# Shaping an antibody against ClpS

The antibody studied here covers a patch of helices and loops on the bacterial ATP-dependent Clp protease adapter protein ClpS. This surface combines a run of aspartates, several aromatic rings and scattered basic side chains.

ClpS sequence: MAAETLTLPKKKTDTRPKDDVKKQPPYHVILLNDDDHTFDYVIHMMQTLFGYPREKGYQIALEVHTKGRAIVLTTTKEHAELKRDQIHAFGPDPLLPRSKGSMSAVIEPAE

Starting antibody Fv: VH: EVQLVESGGGLVQPGGSLRLSCAASGFTSEYDIIVWVRQAPGKGLEWVAFIILYGGNTYYADTMKGRFTISRDNSKNTLYLQMNSLRAEDTAVYYCTRSPATVYQLLVWGQGTLVTVSS VL: DIQMTQSPSSLSASVGDRVTITCSASSSVNNVYWYQQKPGKSPKPWIYRTSNLESGVPSRFSGSGSGTDFTLTISSLQPEDFATYYCQHYYNGKYTFGQGTKVEIK

Folding the sequences together gives this model.
């Protein structure tokens, strides 16, 4: 395409759209530990919401346990928002009577 | 509804060995964590070791590392704490505990087994 | 490694008194967990994640705190509250307990 027009306002030969695509980075979906959900729950949620095999669900659960949080998906902003909302709607852990609701997740821009 | 029973405590001489057992009954999960905690007479609680049952990852308190080892049978319903090179300061009631893995609190406790290390 | 220090080591108080037990961490921690232990018995889970009462724990108990300073409070001490209370923290493969606080009824 033509380079940007720096000097003359001609026929509106468009400056190329900036190669800076507005810096739309992917987003991380981050699952947070809350002490109210078991590994069984986390693994099941990872399988149901993300289609992950059991071993990947286990590794995510282990990281949530050991570090308090884990990145479960890196994707577009809108998709990350959907997945965060699905996590927030997944419900209490039936294996843990004190569990009253869903786990928490946040999204963050990835570098 | 989960119940834990420790066994294998007793009197042993310094330098000796002892193997404690922790048996679970009732509803359990393969993802549970088993934590060993001890309490010397008249003293507070001290963490010894733990295992995450799925995958078998083990963790030990620094002062126990190299002397104590967690193992299990094929059924995974009984865990063992092998204690070697025992010292007088290892005298304590040893508890096993069981919790779901994302839970940091030690939820279910056995009644404990007494280990006495004395010449 | 994080050390957990409880204060006081023991206390005596009358039925009806407000009792406060503190747990101080050597560096900032996210949460602490409390246990009640009566003589000759195993510890019982009591308060989780700093401020949440375990099922069956009377509402006169409360937990609070953040950073390095955490408390367990009994608003009106009852005879059945005679016990030793322990705080606990977990991080990255390590469990740490406070040394305990013994509560005696006058």
């Amino acid at each position: 395409m033509a380079a940007e027009t720096l000097t003359l306002p001609k026929k509106k030969t468009d400056t190329r759209p900036k190669d800076d695509v507005k810096k739309q980075p992917p987003y991380h979906v981050i699952l947070l530990n809350d002490d109210d959900h078991t590994f069984d729950y986390v693994i099941h949620m990872m399988q149901t919401l993300f289609g992950y095999p059991r071993e990947k669900g286990y590794q995510i659960a282990l990281e949530v346990h050991t570090k308090g949080r884990a990145i479960v998906l890196t994707t577009t902003k809108e998709h990350a928002e959907l997945k965060r909302d699905q996590i927030h709607a997944f419900g209490p852990d039936p294996l843990l009577p004190r569990s009253k609701g869903s786990m928490s997740a946040v999204i963050e821009p990835a570098e | 509804e989960v119940q834990l029973v420790e066994s294998g405590g007793g009197l042993v001489q310094p330098g000796g060995s002892l193997r404690l057992s922790c048996a679970a009954s009732g509803f359990t999960s393969e993802y549970d964590i088993i934590v060993w905690v001890r309490q010397a007479p008249g003293k507070g609680l001290e963490w010894v070791a733990f295992i995450i049952l799925y995958g078998g990852n083990t963790y030990y308190a620094d002062t126990m590392k190299g002397r104590f080892t967690i193992s299990r049978d094929n059924s995974k319903n009984t865990l063992y704490l092998q204690m070697n090179s025992l010292r007088a300061e290892d005298t304590a009631v040893y508890y096993c505990t069981r919790s779901p893995a994302t839970v940091y609190q030690l939820l279910v406790w056995g009644q404990g087994t007494l280990v006495t290390v004395s010449s | 490694d994080i050390q957990m220090t409880q204060s006081p080591s023991s206390l005596s108080a009358s039925v009806g008194d407000r009792v406060t037990i503190t747990c101080s961490a050597s560096s900032s921690v996210n949460n602490v967990y409390w246990y009640q232990q009566k003589p000759g018995k195993s510890p019982k889970p009591w308060i989780y994640r700093t401020s949440n009462l375990e099922s069956g724990v009377p509402s006169r108990f409360s937990g609070s705190g953040s950073g390095t300073d955490f408390t367990l409070t009994i608003s009106s001490l009852q005879p059945e509250d005679f016990a030793t209370y322990y705080c606990q923290h977990y991080y990255n493969g390590k469990y740490t307990f406070g040394q305990g606080t013994k509560v005696e009824i006058k």

Every verdict on binding is computed from the interface of a predicted structure, and neither is measured. Numbering runs sequentially along each chain. Antibody residues carry VH or VL, and unprefixed residues belong to ClpS. Each design is made from the incumbent, the best so far, and compared with it.

## Design 1

What happens when VH Y31→R, VH T102→V and VL Y90→F come together? Predicted affinity falls sharply, and the start remains the incumbent. Originally, VH Y31 lies against F39, D40, I43 and Y58, VH T102 hydrogen-bonds to the H37 backbone, and VL Y90 touches H65. The variant cannot be placed reliably, so its contacts offer no explanation.

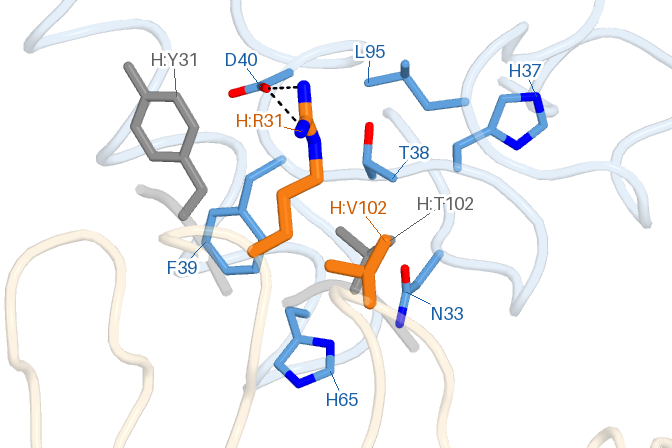
VH T102→V and VH Y31→R near H37, F39 and D40, with old side chains gray, new ones orange and target residues blue. In every panel, a dashed line is a polar contact in that particular model; the text goes by what most predictions agree on, which may be fewer bonds.

## Design 2

Does removing one methyl group from CDR-H3, by VH A101→G, matter? It gives a better predicted binder, which becomes the incumbent. Alanine touched F39 and made a backbone hydrogen bond to H65, whereas glycine only grazes both. VH I52 now reaches Y58. Glycine may let this version of the loop settle more comfortably.

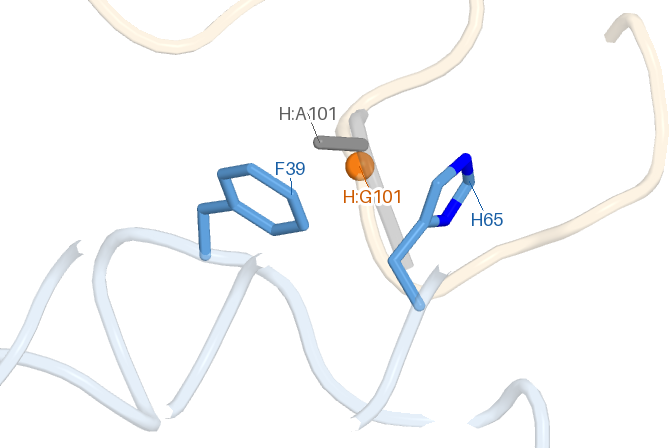
VH A101→G beside F39 and H65.

## Design 3

How does VH Y54→T fare in CDR-H2? It is less likely to bind, by the model, and is dropped. Threonine keeps the backbone hydrogen bond to Y58 but loses the ring's contacts with R54 and Y58 and the bond to E55. It is probably too short to cover this helix.

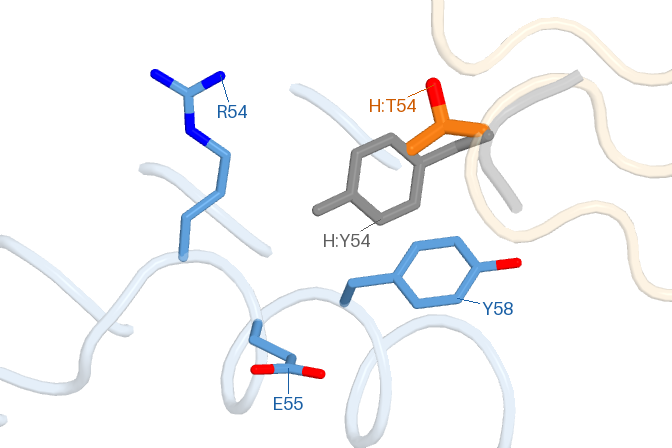
VH Y54→T beside R54, E55 and Y58.

## Design 4

What does a negative charge in the same loop, VH N57→D, do? Predicted affinity is about unchanged, and the incumbent stays. Asparagine had no steady partner, while aspartate hydrogen-bonds to Y58. The cost of taking water from a carboxylate may offset that bond.

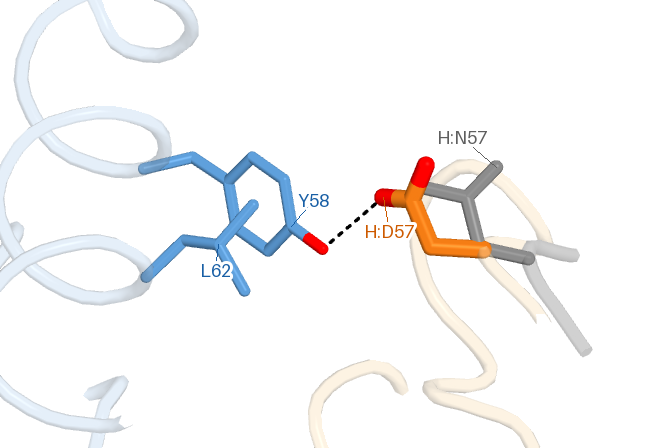
VH N57→D near Y58 and L62.

## Design 5

What follows from VH Y54→F, VL Y33→E and VL Y91→T? The result is a far poorer predicted binder, and is discarded. VH F54 lacks the hydroxyl that bonded to E55. VL E33, in CDR-L1, replaces a hydrogen bond to D35 with a nearby like charge, while VL position 91 still only brushes T66. Repulsion is a plausible cause, though no change is isolated.

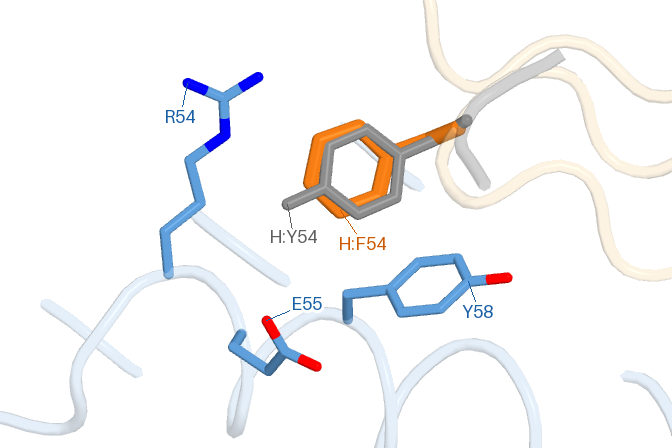
VH Y54→F beside R54, E55 and Y58.

## Design 6

Does a longer amide in CDR-L3, VL N92→Q, make a difference? Predicted affinity holds level, so the incumbent stands. Both residues bond to T66 backbone to backbone, a link that needs no particular side-chain length.

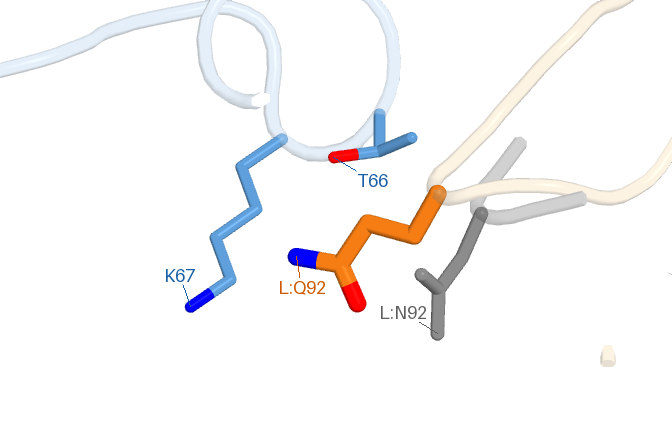
VL N92→Q near T66 and K67.

## Design 7

What about the framework change VL Y48→F? By the model it is about as likely to bind, and it is not kept. Either ring rests against R98, suggesting that the hydroxyl adds little.

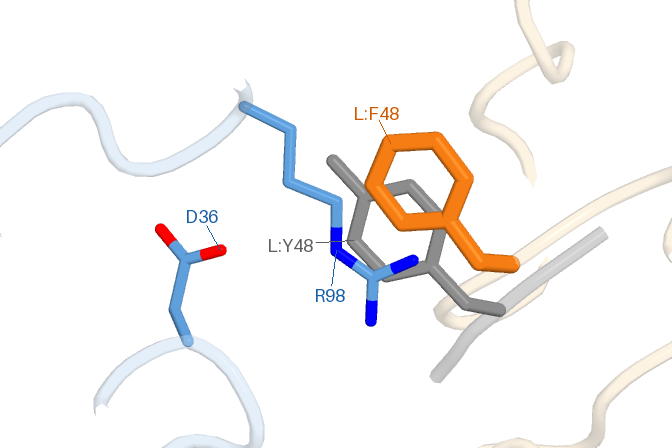
VL Y48→F near D36 and R98.

## Design 8

How do VH S29→L, VL Y48→R and VL Y90→M combine? Predicted affinity falls steeply, and none is retained. VH L29, in CDR-H1, loses serine's hydrogen bond to D40. VL M90, in CDR-L3, touches H65 but no longer bonds to it. VL R48 gains a salt bridge to D36 yet brings positive charge beside R98. The lost bonds and the repulsion could all contribute.

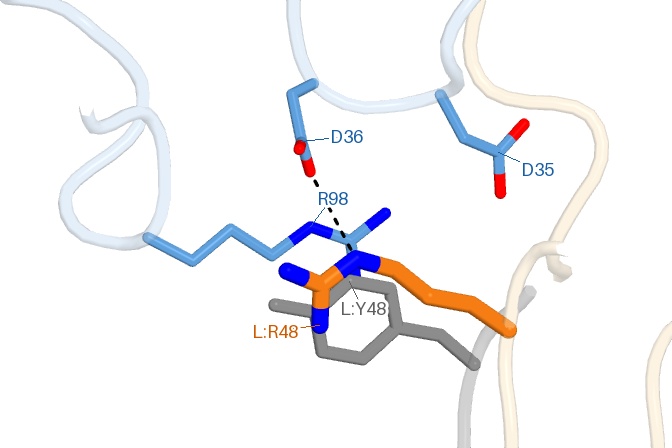
VL Y48→R near D35, D36 and R98.

## Design 9

Is CDR-L3 sensitive to VL Y91→F? This is a comparable predicted binder, leaving the incumbent in place. Tyrosine only skimmed T66 and phenylalanine has no lasting contact, so little seems to be at stake.

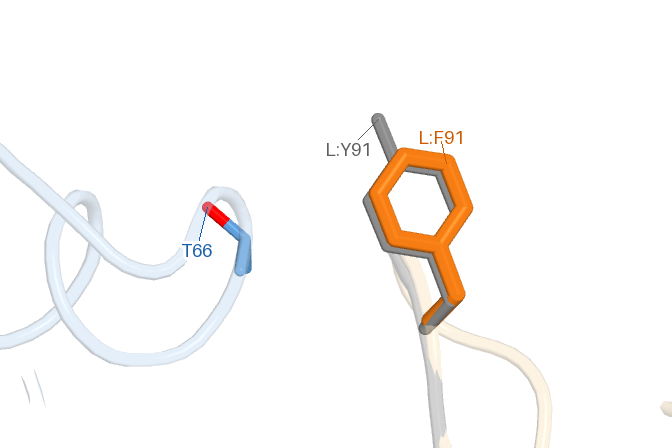
VL Y91→F near T66.

## Design 10

What does histidine bring to CDR-H1, in VH Y31→H? The design is far less likely to bind, by the model, and is set aside. Histidine keeps tyrosine's partners and adds a hydrogen bond to D40, although VH Y54 loses touch with R54. These contacts hardly explain so large a fall. Perhaps a larger, less polar ring better suits F39 and I43.

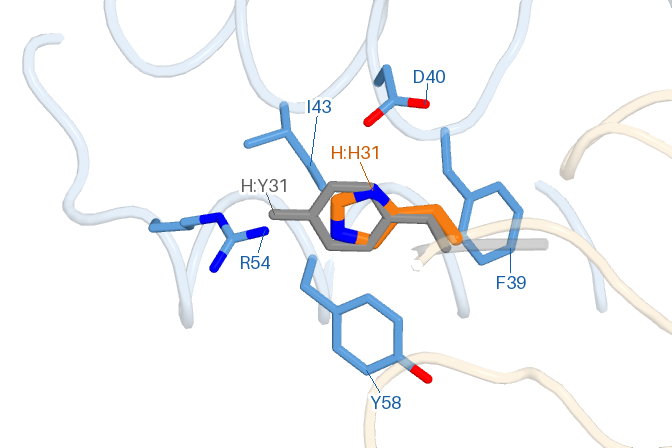
VH Y31→H among F39, D40, I43, R54 and Y58.

## Design 11

What if VH T102→G puts a second glycine in CDR-H3? Predicted affinity rises, making this the incumbent. Threonine's bonds to N33 and H37 give way to a backbone bond to H65, and neighbouring VH G101 now bonds to the F39 backbone. Removing a branched side chain probably lets the main chain fit closer.

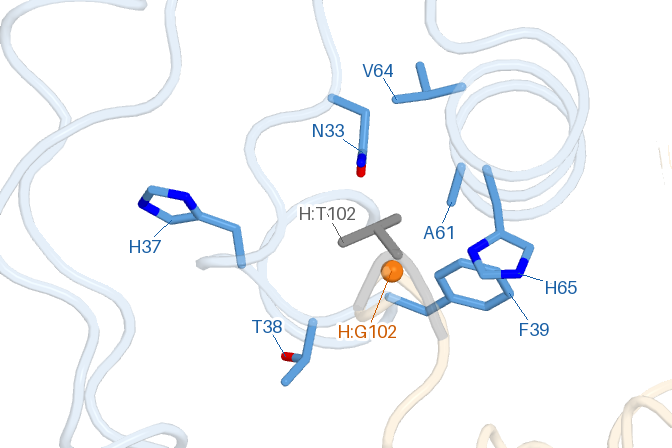
VH T102→G near N33, H37, F39 and H65.

## Design 12

How does the same loop respond to VH Y104→A? A better predicted binder emerges and takes over as incumbent. Tyrosine leaned on N33 and H65 and bonded to the H65 backbone. Alanine instead nestles against D35, keeping a backbone bond there, while VH G102 trades its H65 bond for one to the D36 backbone. Less bulk may allow a better seating.

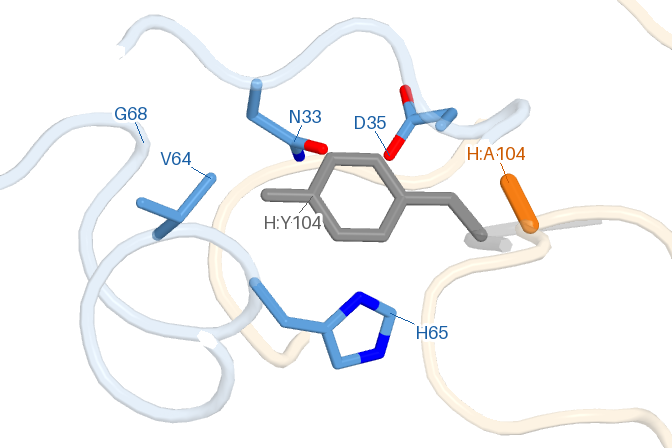
VH Y104→A near N33, D35 and H65.

## Design 13

What comes of proline within CDR-H3, through VH V103→P? Predicted affinity falls, and valine stays. Proline preserves the contact with L96 and adds T38, but the backbone bond between VH G102 and D36 disappears. Its ring may restrict the loop to a less suitable shape.

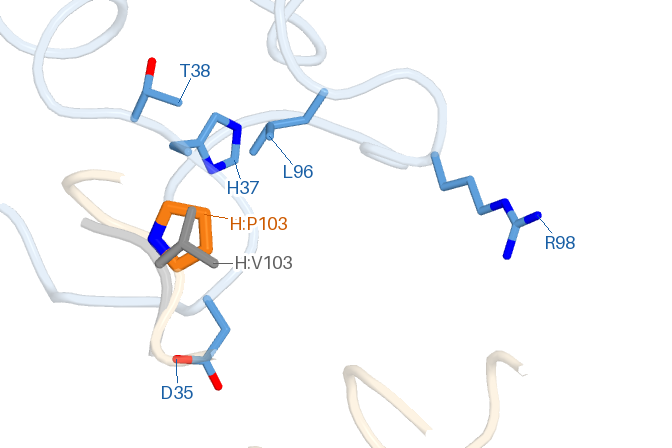
VH V103→P near T38 and L96.

## Design 14

Where do VH Y31→F, VL N92→H and VL G93→A's bulkier relative, VL G93→V, lead? Predicted affinity stays about the same, so none is carried forward. VH F31 keeps tyrosine's neighbours without the hydrogen bond to R54. VL H92 holds the K67 backbone but releases G68, and VL V93 meets T66 more fully than glycine did. Phenylalanine appears tolerable, although gains and losses could be cancelling.

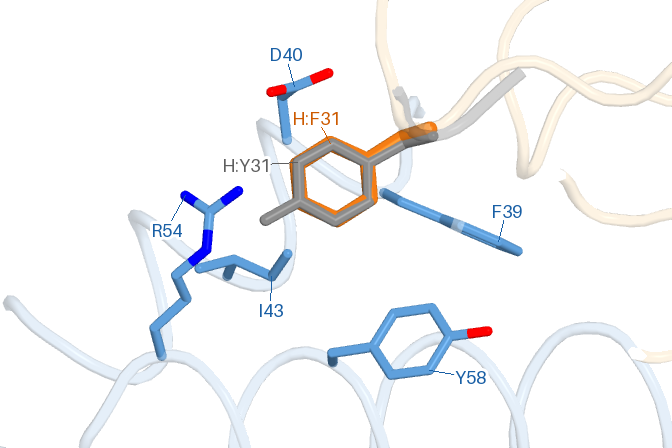
VH Y31→F among F39, D40, I43, R54 and Y58.

## Design 15

What results from VH I52→Y, VH V103→L and VL G93→A? The design is more likely to bind, by the model, and becomes the incumbent. In CDR-H2, isoleucine touched F39 and Y58, whereas VH Y52 spans F39, L62, H65 and T66 and hydrogen-bonds to H65. VH L103 keeps L96, adding T38 and a backbone bond to H65. VL A93 settles against T66. Fuller coverage probably helps, but no single change can take the credit.

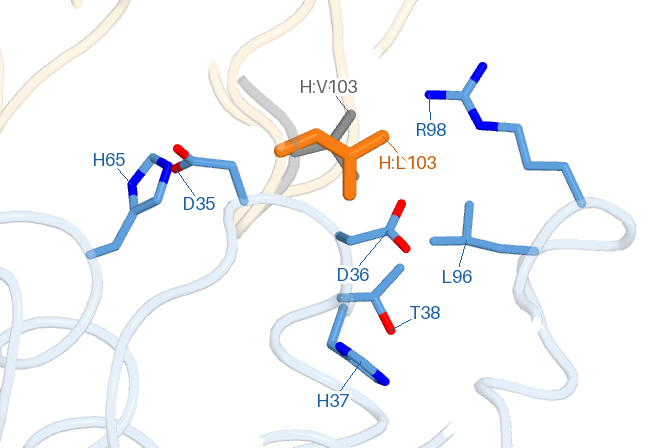
VH V103→L near T38, H65 and L96.

## Design 16

Does restoring alanine, by VH G101→A, matter now? It gives an equivalent predicted binder, and glycine stays. The backbone bond to F39 persists, and the methyl adds contact with that residue. Glycine's earlier advantage apparently depended on surroundings that have since changed.

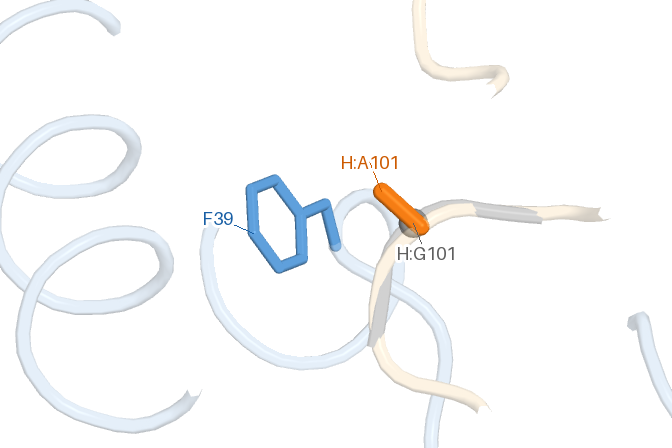
VH G101→A beside F39.

## Design 17

How do VH G102→A, VH L103→M and VL Y48→K fare together? Predicted affinity falls a long way, and the incumbent survives. VH A102 presses against F39, which glycine only brushed, and VH G101 loses its backbone bond there. VH M103 leaves T38 and L96 for D35. VL K48 pairs with D36 but places like charge near R98. Crowding, lost nonpolar contact and repulsion are all possible causes.

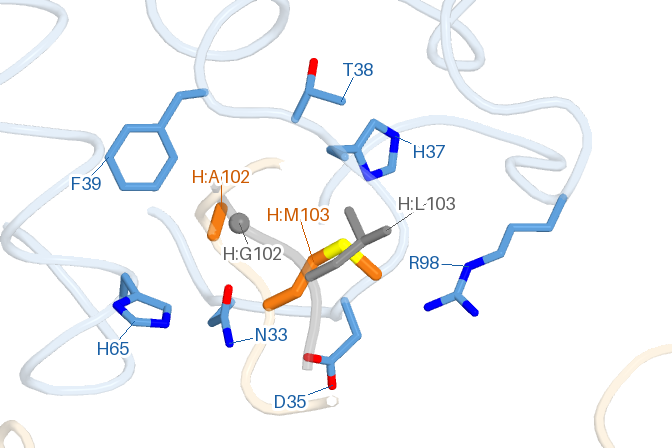
VH L103→M and VH G102→A near D35, T38, F39 and H65.

## What ClpS wants from a binder

Design 15 is the best overall, a far better predicted binder than the start, with a confidently modelled interface. It carries VH I52→Y, VH A101→G, VH T102→G, VH V103→L, VH Y104→A and VL G93→A.

Final antibody Fv: VH: EVQLVESGGGLVQPGGSLRLSCAASGFTSEYDIIVWVRQAPGKGLEWVAFIYLYGGNTYYADTMKGRFTISRDNSKNTLYLQMNSLRAEDTAVYYCTRSPGGLAQLLVWGQGTLVTVSS VL: DIQMTQSPSSLSASVGDRVTITCSASSSVNNVYWYQQKPGKSPKPWIYRTSNLESGVPSRFSGSGSGTDFTLTISSLQPEDFATYYCQHYYNAKYTFGQGTKVEIK

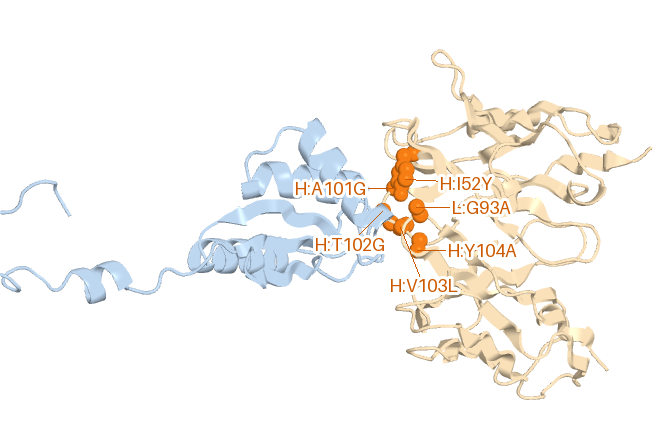
The final complex, with ClpS pale blue, the antibody pale orange and side chains that differ from the start as orange spheres.

The predictions favor large aromatic rings against the target's helices: VH Y31 over F39 and I43, and VH Y54 along R54, E55 and Y58. VH Y52 and VL Y90 both engage H65, though neither position was changed alone. In CDR-H3, they favor small residues that bring the backbone close, particularly VH G102 and VH A104. VH position 101 accepts glycine or alanine in the final setting, and nonpolar VH L103 covers T38 and L96.

The modelled interface also pairs opposite charges: VH E30 with R54, VL R49 with D36, and VL E54 with R98. Tyrosine or phenylalanine suits VL position 48, while VL positions 91 and 92 tolerate conservative changes.

The predictions argue against histidine at VH position 31, threonine at VH position 54 and proline at VH position 103. Less certainly, since the evidence comes from combined changes, they discourage an acid beside D35 or a base beside R98.